# Reading an antibody interface on a pilus biosynthesis protein, one mutant at a time

## The starting design and how it sits

The target is a toxin co-regulated pilus biosynthesis Q family protein from Betaproteobacteria, possibly just one domain of it. The binder is an antibody Fv, numbered sequentially along each chain.

Target sequence: MLQLVPGKGRISAALRDYAKANGWELAWEMERDFPIDYPATFSGTFLEVMEQVAKSLQNTDTPIRIKVYEANKVIRVIHATR

Starting design, heavy and light chains: VH: EVQLVQSGAEVKKPGESLKISCKGSGYDFTGYWIGWVRQMPGEGLEWLGIIHPDDSDTKYSPSFQGQVTISVDKSINTAYLHWSSLKASDTAMYFCARDASLPGLEYEDSQYFGPWGQGTLVTVSS VL: EIQMTQSPSTLSASVGDRVTITCRASQSISNFLAWYQQKPGKAPKLLIYKASTLQSGVPSRFSASGSGTEFTLTISGLQPDDFATYYCQQHNSSLLAFGQGTKVEIK

Co-folded model of the target and the binder:
Amino acid sequence: MLQLVPGKGRISAALRDYAKANGWELAWEMERDFPIDYPATFSGTFLEVMEQVAKSLQNTDTPIRIKVYEANKVIRVIHATR
Amino acid sequence: EVQLVQSGAEVKKPGESLKISCKGSGYDFTGYWIGWVRQMPGEGLEWLGIIHPDDSDTKYSPSFQGQVTISVDKSINTAYLHWSSLKASDTAMYFCARDASLPGLEYEDSQYFGPWGQGTLVTVSS
Amino acid sequence: EIQMTQSPSTLSASVGDRVTITCRASQSISNFLAWYQQKPGKAPKLLIYKASTLQSGVPSRFSASGSGTEFTLTISGLQPDDFATYYCQQHNSSLLAFGQGTKVEIK
């Protein structure tokens, strides 16, 4: 479960901490980062939560791609070129 | 519904060029890897390569590197497999397939394929 | 380069039989293995991914297990629709590799 609390830092930090707690390494490779402006709760397996986060972020005007490396448990968050 | 529709069968001569297509519909085309797979007559499946339509990031099987070109036109949700000079040994069925990843996630080291195109038979003979 | 070897190459069975197909990888691929079904003249259909996860819409008579280098696909109570060729595919690396296939034929 991942909870996003408004005013409690930025999306990149919340995701990095969540990934680490689940045995994953998350690299935020975008120049832009986002404050946590709205409360959100995501439930499920780690990757199910990451899917929900990706969907939530694609409802903004910021195109992102989330690359998953399952063998080494690495996530890369990058800017989509669309 | 998610669909991949491939171009029709081709009969060609050695040395000719060819570009076959795979049009995706019913999903966000730019959010998923597209792969190409070859099946020679009476034989098994061989992957050729994969491409991500967002940025055209392309990975080829070492066996096919330099022999085919994979490309996309994302304005019409279409992927292509292209030969500049066909050989008789290129005679095969060619399938496109979309990765079966969850929406919004791309698996870089774990590609398996859900929806497949119907196949394009390419026959190259003198 | 990871090589995938299936056994048997051909398997004869009757409706109602329990059949097992084996796939062996040349090196460990953890649980990153998929199974496909293909009928003549048709595209492959994904059955199983991550060694044991059933794709949506696939009948529960299909099951699979394994990790590391040894994997099995089992059909419990073979149906007429199940006579086809089955392929394993490793998905542990950026290089995709298929097994050579196992044809399941009517006895």

Most of the contact came from the heavy chain. CDR-H3 ran along the target strand from Arg65 to Tyr69, where Glu106 and Glu108 paired backbone to backbone with the target's Ile66 and Val68. Heavy Leu105 and Tyr107 reached hydrophobic target side chains, including Leu47 and Val68. In CDR-H2, heavy Asp54 and Asp55 faced the target's Arg65. The light chain added Phe32 and Lys50 beside the target's Glu70.

Structures and outcomes alike are computed estimates here, and only experiments could confirm them.

## Heavy CDR-H2 and the tip of CDR-H3

The first mutant carried three heavy-chain replacements: aspartate 54 to asparagine, leucine 102 to glutamine and leucine 105 to glycine. Asp54 had a salt bridge with the target's Arg65 and hydrogen bonds with Thr81 and Arg82. Leu102 touched the target's Glu51, while Leu105 packed against Met50, Glu51, Ile66 and Val68. The combination was computed to be strongly unfavorable, so the starting design stayed the best. The model gave no trustworthy placement for the new residues. Losing a charge and two greasy side chains together may explain it, but the shares can't be separated.

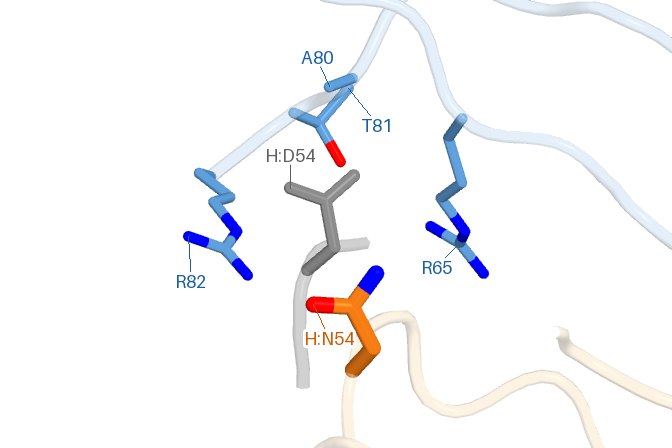
Heavy aspartate 54 to asparagine, with the old side chain in gray, the new one in orange and the target's Arg65, Ala80, Thr81 and Arg82 in blue. In every panel, a dashed line is a polar contact in that particular model; the discussion ignores those that don't recur across predictions.

The next mutant had only one replacement, heavy aspartate 54 to serine, at the same salt bridge and hydrogen bonds. The modelled interface came out level with the best design so far, and the replacement wasn't kept. Ser54 held a single hydrogen bond, to the target's Arg65. Despite its many contacts, Asp54 seemed to contribute little that the prediction depended on, perhaps because serine is still small and polar.

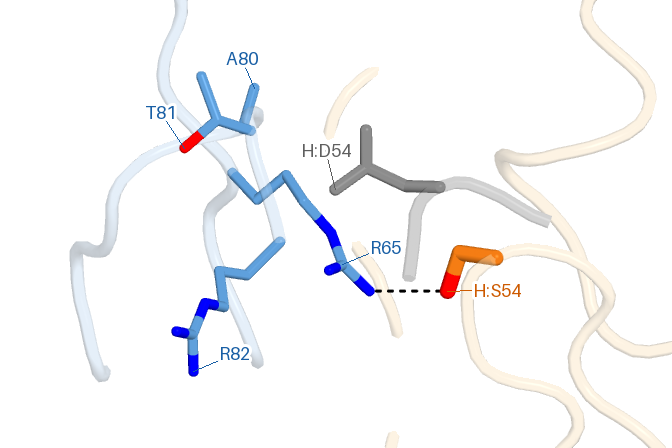
Heavy aspartate 54 to serine, with the target's Arg65, Ala80, Thr81 and Arg82.

## Light CDR-L1 at the Glu70 loop

Here the replacement was light phenylalanine 32 to threonine. The phenylalanine had packed on the target's Glu70 and Ala71. The mutant was computed to be neither favorable nor unfavorable, and the starting design remained the reference. Thr32 made no steady contact, and heavy Asp109 now sat near the like charge of the target's Glu70. The ring's contact was apparently worth little in the prediction.

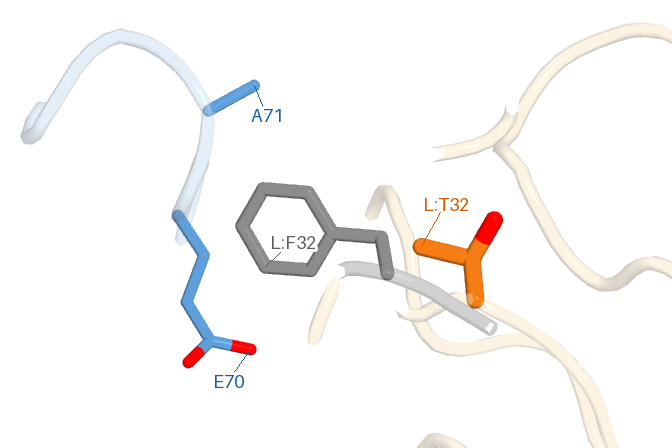
Light phenylalanine 32 to threonine, with the target's Glu70 and Ala71.

## Heavy CDR-H3 along the target strand

Heavy proline 103 to glutamine came next. Pro103 had rested against the target's Lys55. The modelled interface neither improved nor deteriorated noticeably, so proline stayed. The backbone of Gln103 formed a hydrogen bond with the target's Glu51, and heavy Glu106 picked up contact with Lys67. One modest contact may simply have been traded for another.

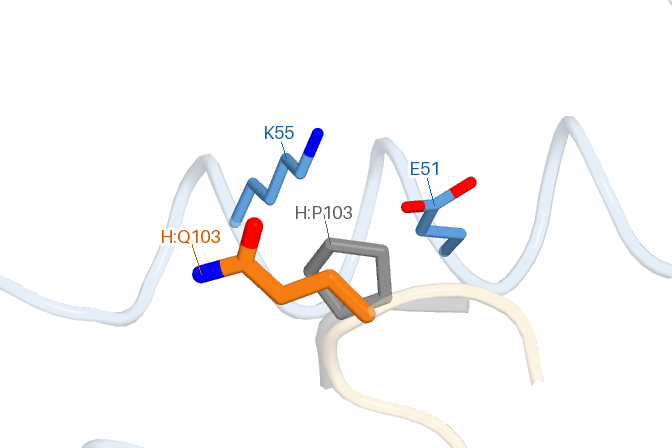
Heavy proline 103 to glutamine, with the target's Glu51 and Lys55.

Then heavy glutamate 106 was replaced by lysine, a full reversal of charge. Glu106 had a salt bridge with the target's Arg65, packed on it, and paired through its backbone with Ile66 and Val68. The modelled interface improved, and this mutant became the best design so far. Lys106 kept the backbone pairing and the packing on Arg65, but lost the salt bridge and sat near the like charge of the target's Lys67. Heavy Asp54 also stopped packing on Arg65. Charge alone would have argued against this replacement, and the contacts don't explain the gain.

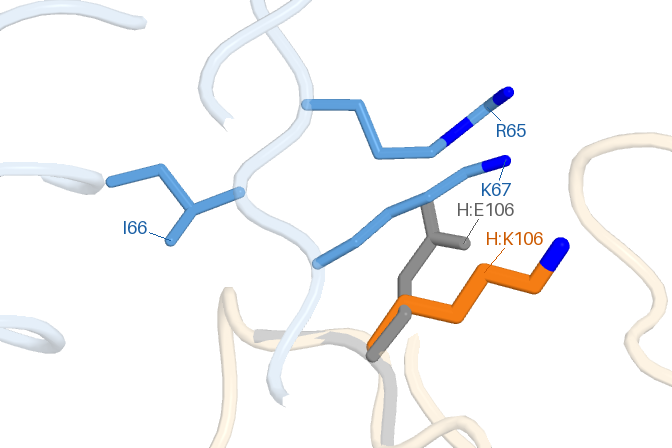
Heavy glutamate 106 to lysine, with the target's Arg65, Ile66 and Lys67.

With Lys106 in place, heavy leucine 105 was replaced by tryptophan. The leucine packed on the target's Met50, Glu51, Ile66 and Val68, between helix and strand. This was computed to be strongly unfavorable, and leucine was retained. No reliable pose came out, so there are no new contacts to read. Tryptophan's much greater bulk is the likeliest problem.

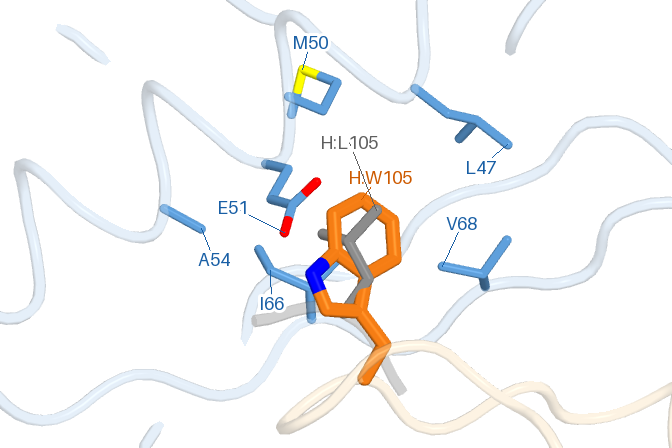
Heavy leucine 105 to tryptophan, with the target's Leu47, Met50, Glu51, Ala54, Ile66 and Val68.

Another mutant combined three heavy-chain replacements: aspartate 55 to glutamate, tyrosine 107 to glycine and glutamate 108 to aspartate. Asp55 had a salt bridge with the target's Arg65. Tyr107 packed on Leu47, Val68 and Glu70, and Glu108 lay against Lys67 and Tyr69 while pairing through its backbone with Val68. The modelled interface deteriorated badly, leaving the lysine 106 design in front. Again the placement was too uncertain to interpret. Two of the replacements kept their negative charge, so the loss of the tyrosine side chain is a reasonable suspect, though not an isolated one.

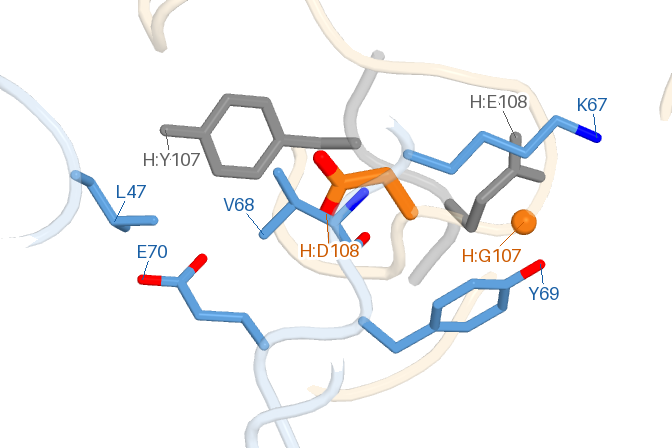
Heavy tyrosine 107 to glycine and glutamate 108 to aspartate, laid onto the earlier design's pose, with the target's Leu47, Lys67, Val68, Tyr69 and Glu70.

## Light CDR-L3 beside Ala71

In the light chain, asparagine 92 was replaced by tyrosine. Asn92 had only grazed the target's Ala71. The result was a tie with the best design so far, which was left unchanged. Tyr92 did pack on Ala71, and heavy Asp109 gained packing on Glu70. Alanine offers little surface, which may be why a larger side chain brought no predicted benefit.

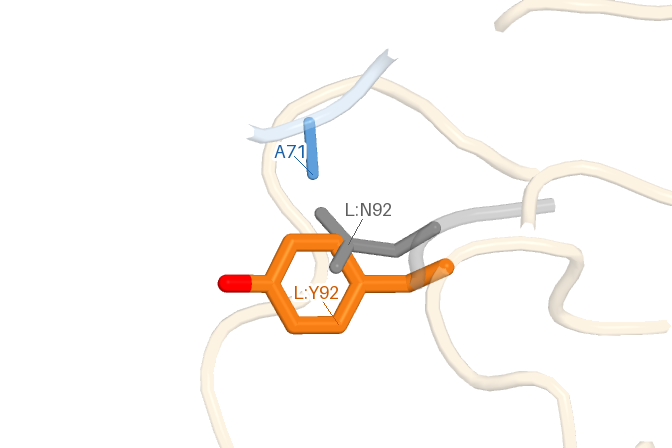
Light asparagine 92 to tyrosine, with the target's Ala71.

## Heavy CDR-H3 between helix and strand

Three neighboring heavy-chain residues changed together in the next mutant: leucine 105 to phenylalanine, tyrosine 107 to leucine and glutamate 108 to lysine. They held the contacts already described, with Met50 and Ile66 under Leu105, Leu47 and Val68 under Tyr107, and Lys67 and Tyr69 beside Glu108. The set was computed to be highly unfavorable and was dropped. No dependable pose emerged. Lysine at 108 would put a positive charge near the target's Lys67, one possible cause among three.

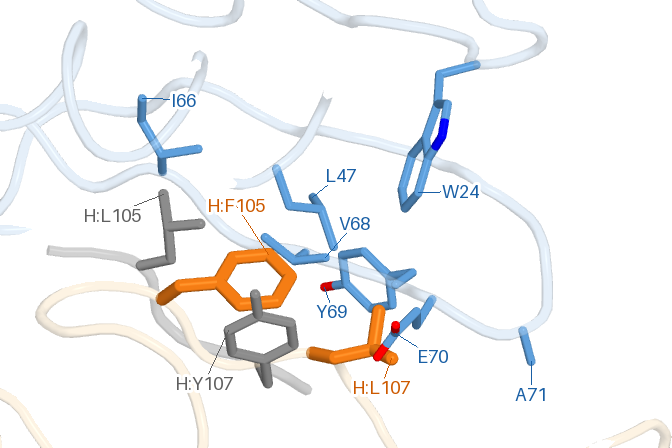
Heavy leucine 105 to phenylalanine and tyrosine 107 to leucine, laid onto the earlier design's pose, with the target's Trp24, Leu47, Ile66, Val68, Tyr69, Glu70 and Ala71.

Heavy leucine 105 to tyrosine was then modelled by itself, at the same packing against the target's Met50, Glu51, Ile66 and Val68. The modelled interface deteriorated severely, so leucine stayed again. The new side chain could not be placed with confidence. Tyrosine is bulkier than leucine and brings a polar hydroxyl, and either could be a poor match for this largely hydrophobic spot.

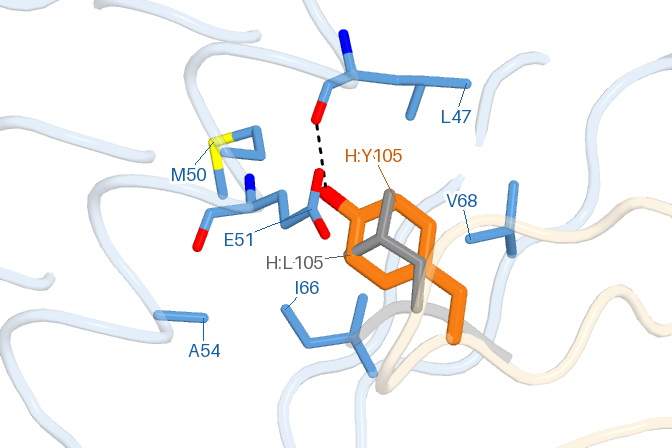
Heavy leucine 105 to tyrosine, with the target's Leu47, Met50, Glu51, Ala54, Ile66 and Val68.

## Both heavy loops around Arg65

The following mutant made three heavy-chain replacements: histidine 52 to phenylalanine, glycine 104 to asparagine and glutamine 111 to isoleucine. By this stage His52 and Gln111 had no steady target contact, and Gly104 only brushed Ala54. The trio was computed to be favorable, and all three were carried forward. Phe52 packed on the target's Arg65, Asn104 made loose contacts with several residues, and Ile111 still touched nothing. Elsewhere, heavy Asp28 gained a salt bridge with Arg82, and Lys106 now packed on Lys67. An aromatic ring against arginine is a plausible contributor, but the credit remains shared.

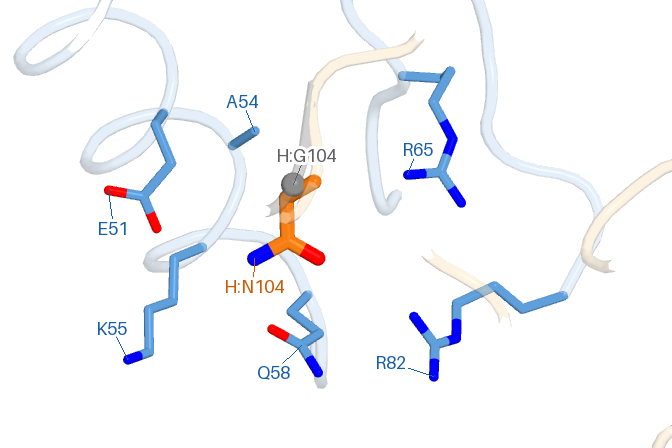
Heavy glycine 104 to asparagine, with the target's Glu51, Ala54, Lys55, Gln58, Arg65 and Arg82.

Next came heavy aspartate 54 to tyrosine, glutamate 108 to glycine and aspartate 109 to valine. Asp54 had its salt bridge with the target's Arg65, and Glu108 now had one with Lys67. The side chain of Asp109 formed hydrogen bonds with the backbone of Glu70 and Ala71. The modelled interface deteriorated heavily, and none of this was kept. The new residues had no credible pose. Three acidic side chains vanished at once, two of them facing basic target residues, which could account for the loss.

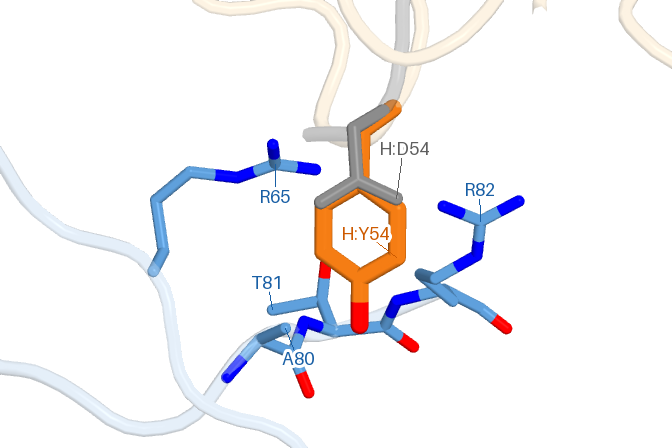
Heavy aspartate 54 to tyrosine, laid onto the earlier design's pose, with the target's Arg65, Ala80, Thr81 and Arg82.

## From the start of CDR-H3 to its tip

Heavy aspartate 99 to threonine altered a residue with no steady target contact. It was computed to be favorable, and the mutant became the best design so far. Thr99 touched nothing either, and the salt bridge between heavy Asp28 and the target's Arg82 disappeared. The contacts offer no explanation for the improvement.

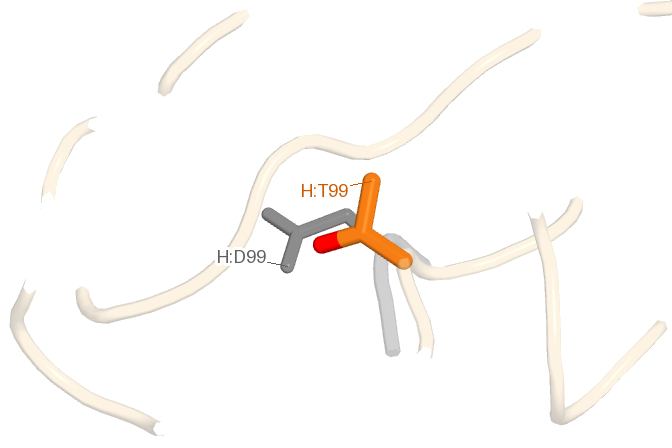
Heavy aspartate 99 to threonine, where no target residue is close enough to be drawn.

Heavy asparagine 104 was then returned to glycine. Asn104 had only skimmed the target's Glu51. The prediction barely moved, so asparagine was left in place. The backbone of Gly104 hydrogen-bonded with Glu51, while packing on Leu47 and Glu48 passed from heavy Leu102 to Pro103. Lys106 also came near the like charge of Lys67. These shifts may have roughly canceled.

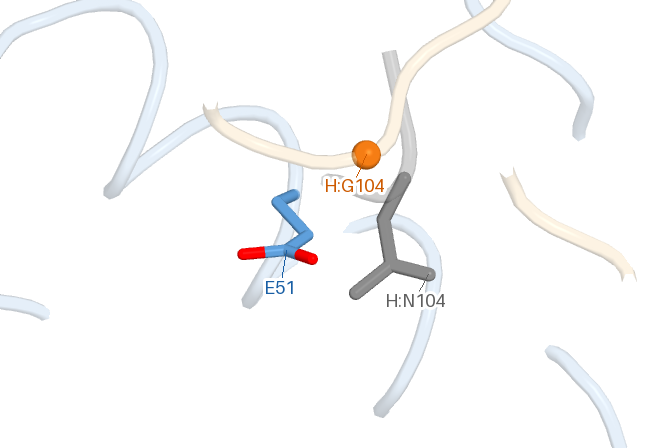
Heavy asparagine 104 to glycine, with the old binder laid onto the new pose and the target's Glu51.

At heavy tyrosine 107, the replacement was arginine. The tyrosine packed on the target's Leu47, Val68 and Glu70. The mutant was computed to be very unfavorable, and tyrosine stayed. Arg107 did form a salt bridge with Glu70, but the packing on Leu47 and Val68 was gone. A charged side chain probably suits that hydrophobic pair poorly, and the salt bridge did not make up for it.

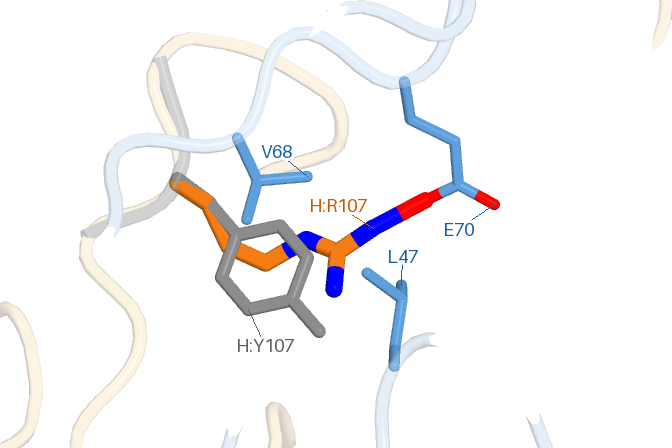
Heavy tyrosine 107 to arginine, with the target's Leu47, Val68 and Glu70.

Another heavy-chain trio was alanine 100 to leucine, proline 103 to glutamate and asparagine 104 to glycine. Ala100 had no steady contact, Pro103 packed on the target's Glu51, and Asn104 skimmed the same residue. The modelled interface deteriorated, plainly though less drastically than in the worst cases, and the threonine 99 design kept its place. Glu103 gained a salt bridge with Lys55 but sat near the like charge of Glu51. Since glycine 104 alone had been neutral, suspicion falls on the other two, with that repulsion a possible cause.

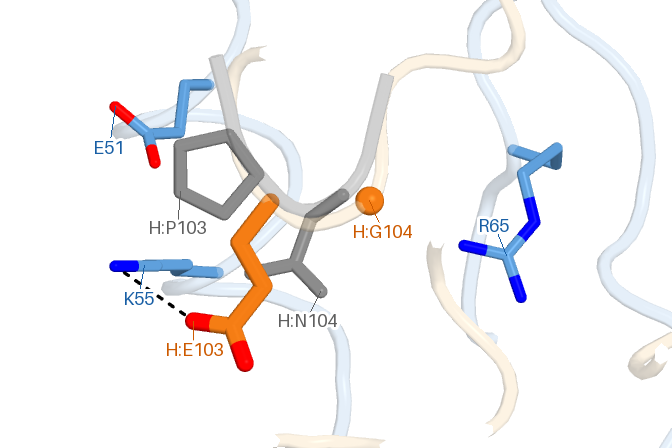
Heavy proline 103 to glutamate and asparagine 104 to glycine, with the target's Glu51, Lys55 and Arg65.

## The best design overall

The threonine 99 mutant finished as the best design, and its modelled interface was far better than the starting one. It carried five heavy-chain replacements: histidine 52 to phenylalanine, aspartate 99 to threonine, glycine 104 to asparagine, glutamate 106 to lysine and glutamine 111 to isoleucine.

Final design, heavy and light chains: VH: EVQLVQSGAEVKKPGESLKISCKGSGYDFTGYWIGWVRQMPGEGLEWLGIIFPDDSDTKYSPSFQGQVTISVDKSINTAYLHWSSLKASDTAMYFCARTASLPNLKYEDSIYFGPWGQGTLVTVSS VL: EIQMTQSPSTLSASVGDRVTITCRASQSISNFLAWYQQKPGKAPKLLIYKASTLQSGVPSRFSASGSGTEFTLTISGLQPDDFATYYCQQHNSSLLAFGQGTKVEIK

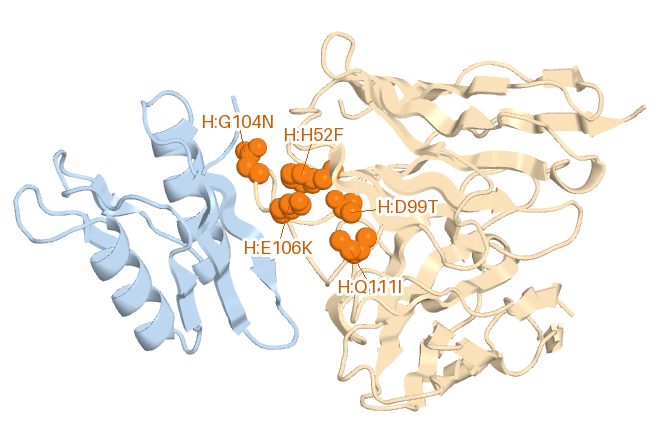
The whole final complex, with the target in pale blue, the binder in pale orange and the side chains that differ from the start as orange spheres.

## What this target wants from a binder

The predictions favor a CDR-H3 that pairs with the target strand at Ile66 and Val68 and fills the space between strand and helix. Heavy position 105 wants leucine: tryptophan and tyrosine each failed alone in the model, and glycine and phenylalanine failed in company. Position 107 wants tyrosine against Leu47 and Val68. Arginine was predicted to be much worse there despite its salt bridge, and glycine and leucine appeared only in poor combinations.

Acidic residues at 108 and 109 look worth keeping near Lys67 and the Glu70 loop, though neither was changed alone. Around Arg65, lysine at 106 was favored over glutamate, so an obvious salt bridge is not a reliable guide. Serine could stand in for aspartate at 54 without a predicted cost, and phenylalanine at 52 is promising but unproven by itself.

At the tip, position 103 tolerated glutamine, while glutamate is best avoided near Glu51, with some doubt because it came with other changes. Position 104 accepted glycine or asparagine. The single light-chain replacements at 32 and 92 made no clear difference, so the predictions favor putting design effort into the heavy chain first.